Side-chain substitutions in a nanobody against a Fur family regulator

The target was a Fur family transcriptional regulator from Actinomycetes.

Target sequence: MHTTTAEPSWTALLHDHGLRATGPRLAVLRSLWEHPHTSADQIVQDARLRLERLSAQSVYNVLADLSQCHLIRRLALPQGPGIFEIDLHDNHHHAVCTRCGRVVDVACAVGHAPCLTPSDDHGIAIEVADVLYSGLCDDCRHEIATTNPEEQTP

Starting nanobody, numbered sequentially: QVQLVESGGGSVQAGGSLRLSCAASGYTYGIYLMAWFRQAPGKGDERVAVIETRTGETNYADSVKGRFTISQDNAKNTVYLQMNSLKPEDTALYYCASSRSLGRGYIEINWGQGTQVTVSS

Backbone model:
Amino acid sequence: MHTTTAEPSWTALLHDHGLRATGPRLAVLRSLWEHPHTSADQIVQDARLRLERLSAQSVYNVLADLSQCHLIRRLALPQGPGIFEIDLHDNHHHAVCTRCGRVVDVACAVGHAPCLTPSDDHGIAIEVADVLYSGLCDDCRHEIATTNPEEQTP
Amino acid sequence: QVQLVESGGGSVQAGGSLRLSCAASGYTYGIYLMAWFRQAPGKGDERVAVIETRTGETNYADSVKGRFTISQDNAKNTVYLQMNSLKPEDTALYYCASSRSLGRGYIEINWGQGTQVTVSS
């Protein structure tokens, strides 16, 4: 699922979620709009260019607050720090390249949550199924093919 | 890699004006923010001004609002800082920074070496 090209009114969006539009919150949202799938540390670095003074702890607190109100979501990866993105509420999923770490959005084939139904819910009313696809991106497959020809499909 | 080179610093009397330039070279594709910082003796770094290069949107430190203006010339990969009504308190090493998207969830931040501005009373 792809984001729209129009940048939201972050002030209005924050107010709609019961939050004041503070400088740090705006800086974090703008950073994630420009560059989704980024770690907290990278958001800190980018946000410090956007605001005169901004502590790393302030960014971490903003990320927690925005996650709790569902404006953003955190994606845990098999390796490395968690990453963040604007929450589009479109039930999209992710694919990660296990070699280079590239992350891409993947549209949900079903289009609604939960998109997968387990054979037994074990007493949990399932509300969402998050899918993380793992594999190799095209660039990494090409690199492996050029360094290991016997692994190419004849 | 992006390299940032500042110019236009110098000495000026209070009330005067200077115009700083920050020229980006190397692989500049993907730059979306450029900012000016300053380091005064005995003080920490202060972000003075920032411009979002895609939209032209700007933001300024309270200490310089109304006196300083950041602008850009994307054809030359250059940002400017017009500094008017200069005060002795504006004396500092001025340097620029850029943010560039590398893709794959990574951001590259680069820093210039800076240009000295001295404002005498």

Every structure and every effect on binding described here was computed, not measured.

1. Changing leucine 102 to proline and isoleucine 109 to alanine, both in CDR3, was predicted to weaken binding greatly. Leu102 had grazed target His35, while Ile109 had rested against target Gln45 and Leu49. The variant could not be placed reliably, so a constrained loop and lost hydrophobic contact were only possible causes. The starting design remained the incumbent.

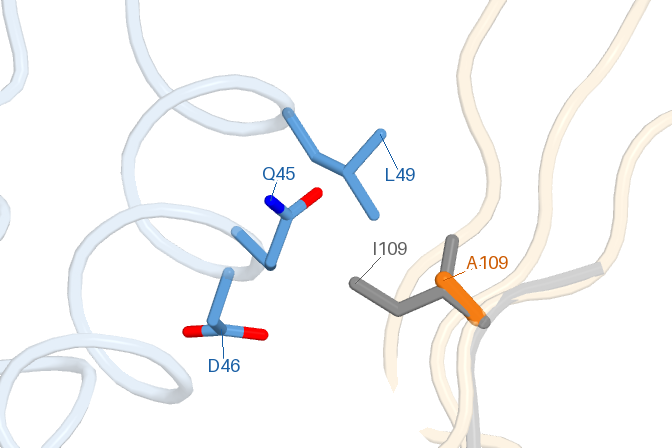
Isoleucine 109 (gray) to alanine (orange), overlaid on the earlier pose, with target Gln45, Asp46 and Leu49 in blue. Dashes in these pictures mark polar contacts in a single prediction; the text goes by what most predictions agree on, which may be fewer bonds.

2. With arginine 54 to tyrosine in CDR2 and isoleucine 109 to leucine, the design underperformed in silico. No dependable pose emerged. Tyrosine could not reproduce Arg54's salt bridge to target Glu34, a plausible cost, though the reshaped side chain at 109 may also have mattered.

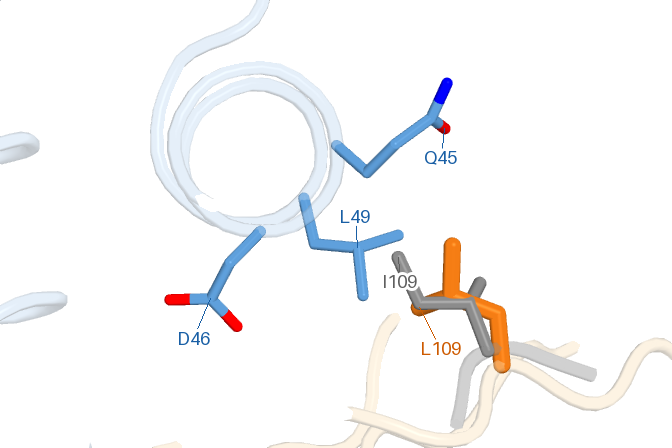
Isoleucine 109 to leucine, beside target Gln45, Asp46 and Leu49.

3. Isoleucine 107 to leucine, alone in CDR3, was expected to help, and this design became the incumbent. Ile107 had lain against target His35, Thr38 and Gln42; leucine kept His35 and Gln42 and exchanged Thr38 for Asp46. Binder Ala35 and Ala97 also gained contact with target Leu49. Moving the side chain's branch point apparently improved the fit.

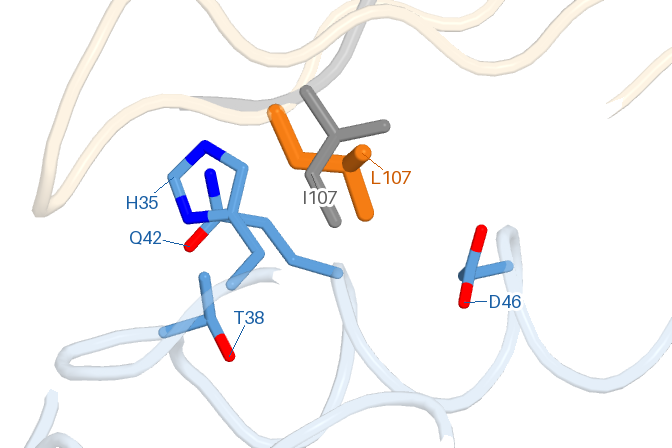
Isoleucine 107 to leucine, among target His35, Thr38, Gln42 and Asp46.

4. For tyrosine 32 to serine in CDR1 and glycine 103 to lysine in CDR3, the predicted effect was negative. Tyr32 had packed against target Glu34 and Asp46 and hydrogen-bonded to the latter, whereas serine offered only a hydrogen bond to target His35. Position 103 made little contact either way, so losing the ring seemed the likelier cause.

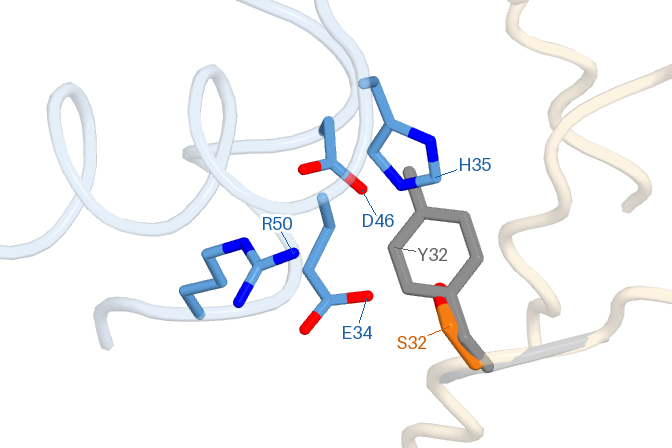
Tyrosine 32 to serine, near target Glu34, His35 and Asp46.

5. Tyrosine 29 to aspartate in CDR1, with serine 99 to alanine and arginine 104 to tyrosine in CDR3, outperformed the incumbent in silico and replaced it. Position 29 had no stable contact before or after, and Ala99 gave up a hydrogen bond to target Asp46. Arg104 had by then only skimmed the target, but Tyr104 leaned on target Arg102. Removing a positive charge near that arginine may have helped, although no substitution was tested alone.

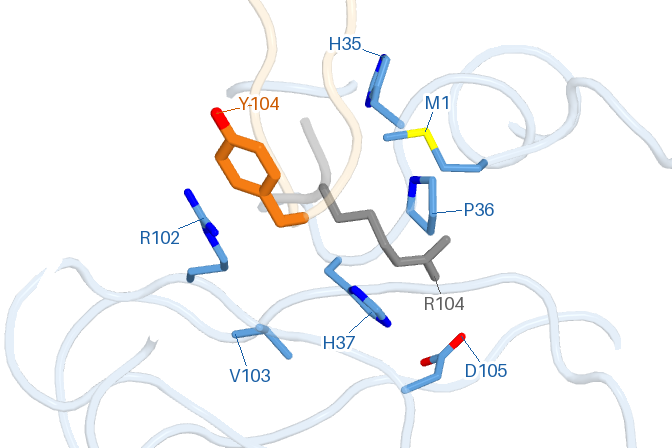
Arginine 104 to tyrosine, near target Pro36, Arg102 and Val103.

6. Combining tyrosine 32 to histidine with glycine 105 to histidine and leucine 107 to tyrosine was expected to hurt badly. His32 retained contact with target Glu34 and Asp46 but lost His35. In CDR3, His105 met target Gly101 in place of glycine's backbone hydrogen bonds to target Pro36 and Gln42. Tyr107 added contacts with target Gln45 and Asp46, which apparently could not compensate.

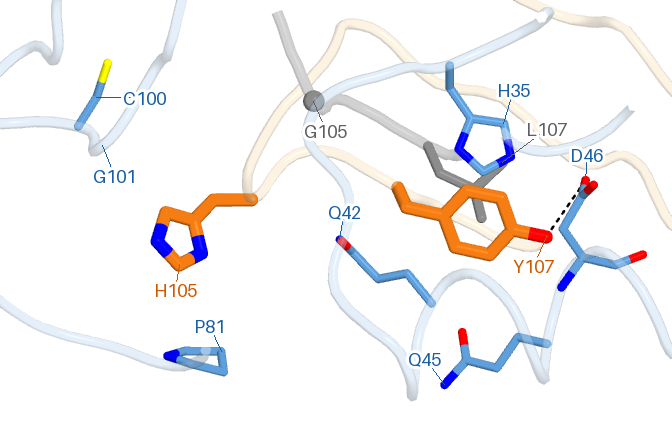
Leucine 107 to tyrosine and glycine 105 to histidine, with target His35, Gln42, Asp46 and Gly101.

7. The design carrying leucine 33 to tyrosine in CDR1 and tyrosine 104 to proline was expected to be a much weaker binder. Leu33 had nestled against target Leu49 and Arg50, and Tyr104 against target Arg102. Without a trustworthy new pose, crowding at 33 and a distorted backbone at 104 remained conjectures.

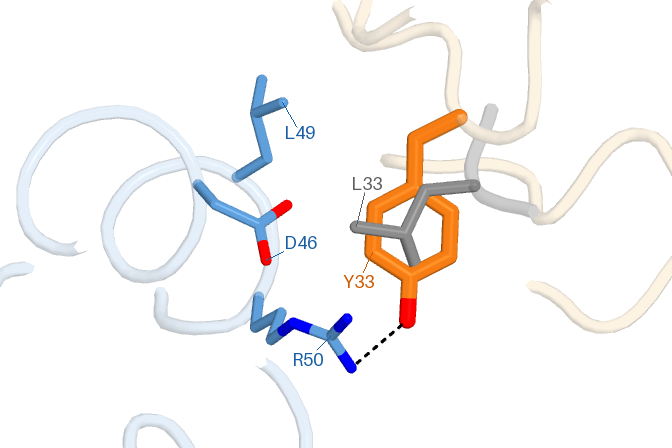
Leucine 33 to tyrosine, beside target Asp46, Leu49 and Arg50.

8. Asparagine 59 to tyrosine in CDR2, plus serine 101 to asparagine and tyrosine 106 to arginine in CDR3, was predicted to weaken binding. Tyr59 gained a hydrogen bond to target Arg30, Asn101 kept serine's bond to the backbone of target Glu34, and position 106 stayed peripheral. Binder Ala61 lost contact with target Glu52, but overall the contacts did not explain the decline.

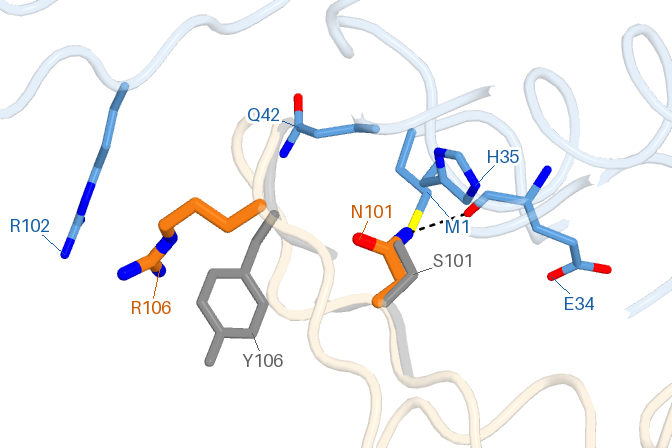
Serine 101 to asparagine and tyrosine 106 to arginine, with target Glu34, His35 and Gln42.

9. Methionine 34 to isoleucine in CDR1 and tyrosine 104 to serine had a positive predicted effect, and both entered the incumbent. Neither residue at 34 engaged the target steadily. Ser104 traded tyrosine's contact with target Arg102 for hydrogen bonds to target His37 and the backbone of Val103. A small hydroxyl side chain plausibly suited these polar groups, though an indirect contribution from Ile34 could not be excluded.

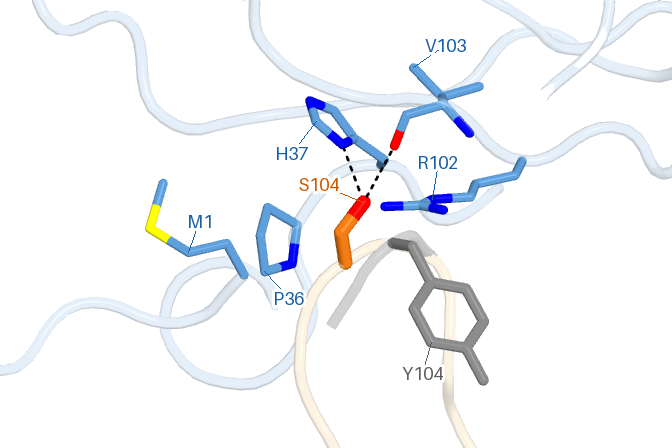
Tyrosine 104 to serine, near target His37, Arg102 and Val103.

10. Pairing leucine 107 to tyrosine with isoleucine 109 to leucine gave a design that underperformed in silico. Tyr107 additionally reached target Gln45 and Asp46, and Leu109 reached target Leu49. However, binder Glu57 lost its salt bridge to target Arg30, and binder Arg47 lost contact with target Glu52. The local gains may have come at the expense of fit elsewhere.

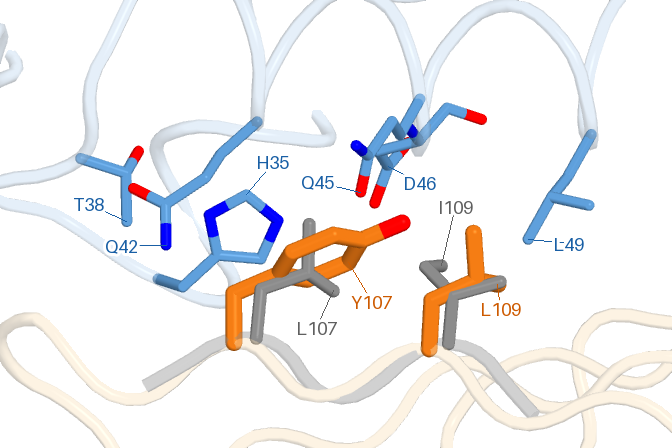
Leucine 107 to tyrosine and isoleucine 109 to leucine, with target Gln45, Asp46 and Leu49.

11. The predicted effect of serine 98 to glycine and leucine 107 to glycine, both in CDR3, was strongly negative. Ser98 had merely brushed target Leu49, but Leu107 had covered target His35 and Gln42, which glycine scarcely reached. Lost packing and a more flexible loop were both reasonable explanations.

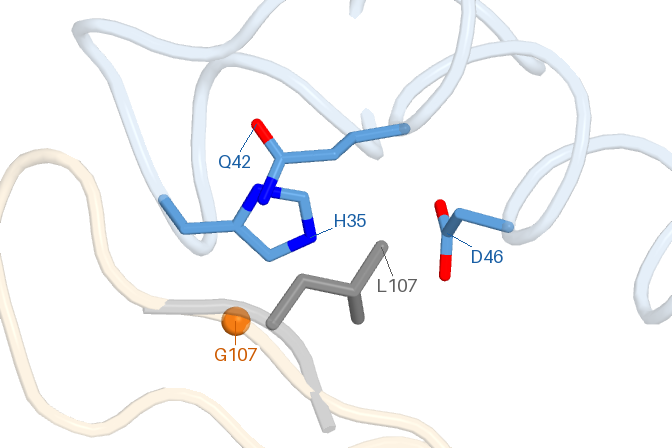
Leucine 107 to glycine, beside target His35, Gln42 and Asp46.

12. Together, tyrosine 32 to methionine, serine 104 to phenylalanine and isoleucine 109 to leucine were expected to hurt severely. The new binding arrangement was uncertain. The substitutions removed the hydroxyls with which Tyr32 had bonded to target His35 and Asp46, and Ser104 to target His37 and Val103, which may have contributed.

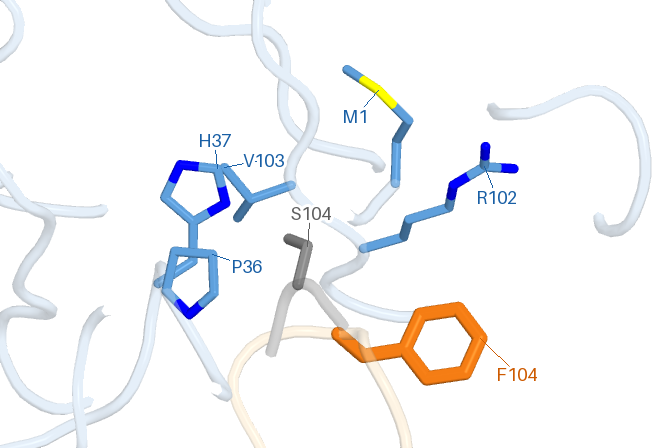
Serine 104 to phenylalanine, overlaid on the earlier pose, with target His37, Arg102 and Val103.

13. Two CDR2 substitutions, glutamate 52 to lysine and asparagine 59 to arginine, were predicted to weaken binding sharply. Binder Glu52 had formed salt bridges with target Arg30 and Arg50; lysine found no lasting partner, and position 59 still only grazed Arg50. Binder Tyr32, Leu33 and Ala35 also lost contacts. Added positive charge was probably repelled by this basic patch.

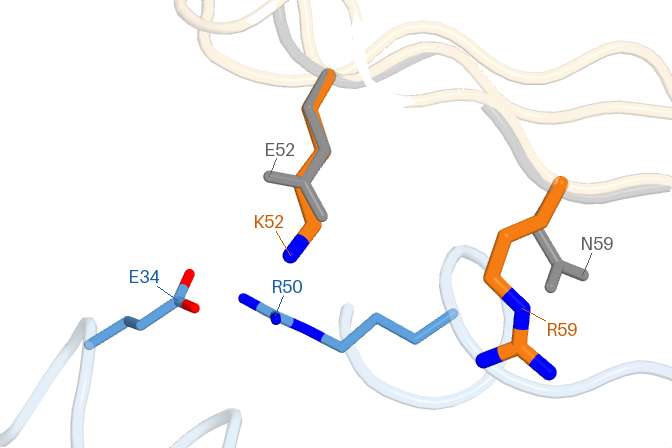
Glutamate 52 to lysine and asparagine 59 to arginine, with the old binder overlaid on the new pose near target Glu34 and Arg50.

14. With alanine 35 to glutamate in CDR1, alanine 99 to glycine and leucine 107 to isoleucine, the design was expected to be a far weaker binder. It yielded no reliable pose. Ala35 had sat against target Leu49, with Ala99 nearby, so a carboxylate there may have been poorly tolerated. Ile107 also reversed the favorable substitution of design 3.

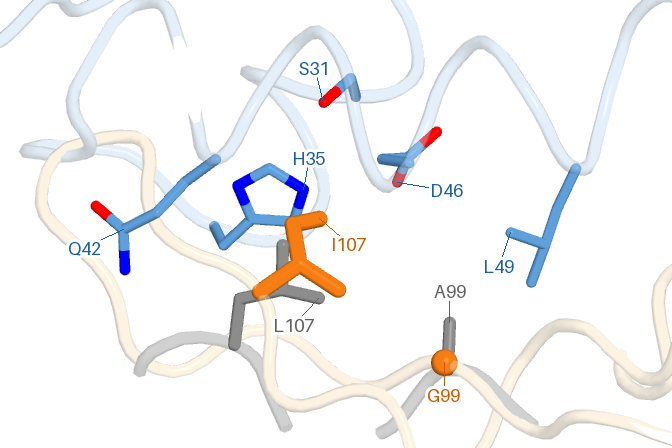
Leucine 107 to isoleucine and alanine 99 to glycine, overlaid on the earlier pose, with target His35, Gln42 and Leu49.

15. Serine 101 to arginine with glycine 105 to threonine underperformed in silico by a wide margin. Ser101 and Gly105 had hydrogen-bonded to the target backbone at Glu34 and Pro36, respectively. Their replacements only packed, against target His35, His37 and Val103, and binder Ser104 lost its bond to His37. Bulkier residues seemed to disrupt the loop's polar fit.

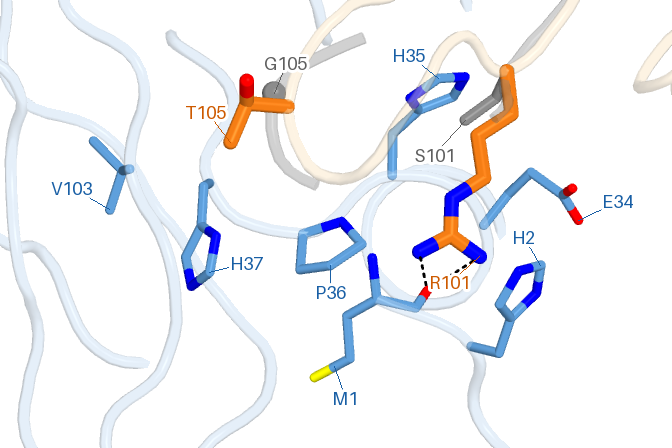
Glycine 105 to threonine and serine 101 to arginine, with target Glu34, His35, Pro36 and His37.

Design 9 was the best overall, with a confidently modelled interface and much stronger predicted binding than the start. Its net substitutions were tyrosine 29 to aspartate, methionine 34 to isoleucine, serine 99 to alanine, arginine 104 to serine and isoleucine 107 to leucine.

Final sequence: QVQLVESGGGSVQAGGSLRLSCAASGYTDGIYLIAWFRQAPGKGDERVAVIETRTGETNYADSVKGRFTISQDNAKNTVYLQMNSLKPEDTALYYCASARSLGSGYLEINWGQGTQVTVSS

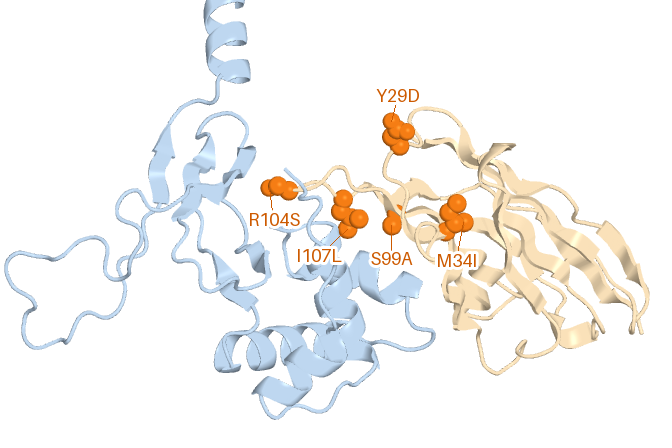
The final complex, with the target pale blue, the binder pale orange and the substituted side chains as orange spheres.

The predictions favored a binder that surrounded target Leu49 with nonpolar residues (Leu33, Ala35, Phe37 and Val50) and complemented nearby charges, with binder Glu52 and Glu57 facing the target's Arg30 and Arg50 patch and binder Arg54 facing target Glu34. They also favored tyrosine at binder position 32, leucine at 107, isoleucine at 109, and small residues able to hydrogen-bond at 101, 104 and 105. Designs fared worse with positive charge facing the target's arginines, a charge beside its Leu49, or more bulk at binder positions 101 and 105, and new contacts alone did not ensure improvement. Only the preference for leucine over isoleucine at 107 was isolated; the rest was inferred from modelled contacts and combined substitutions.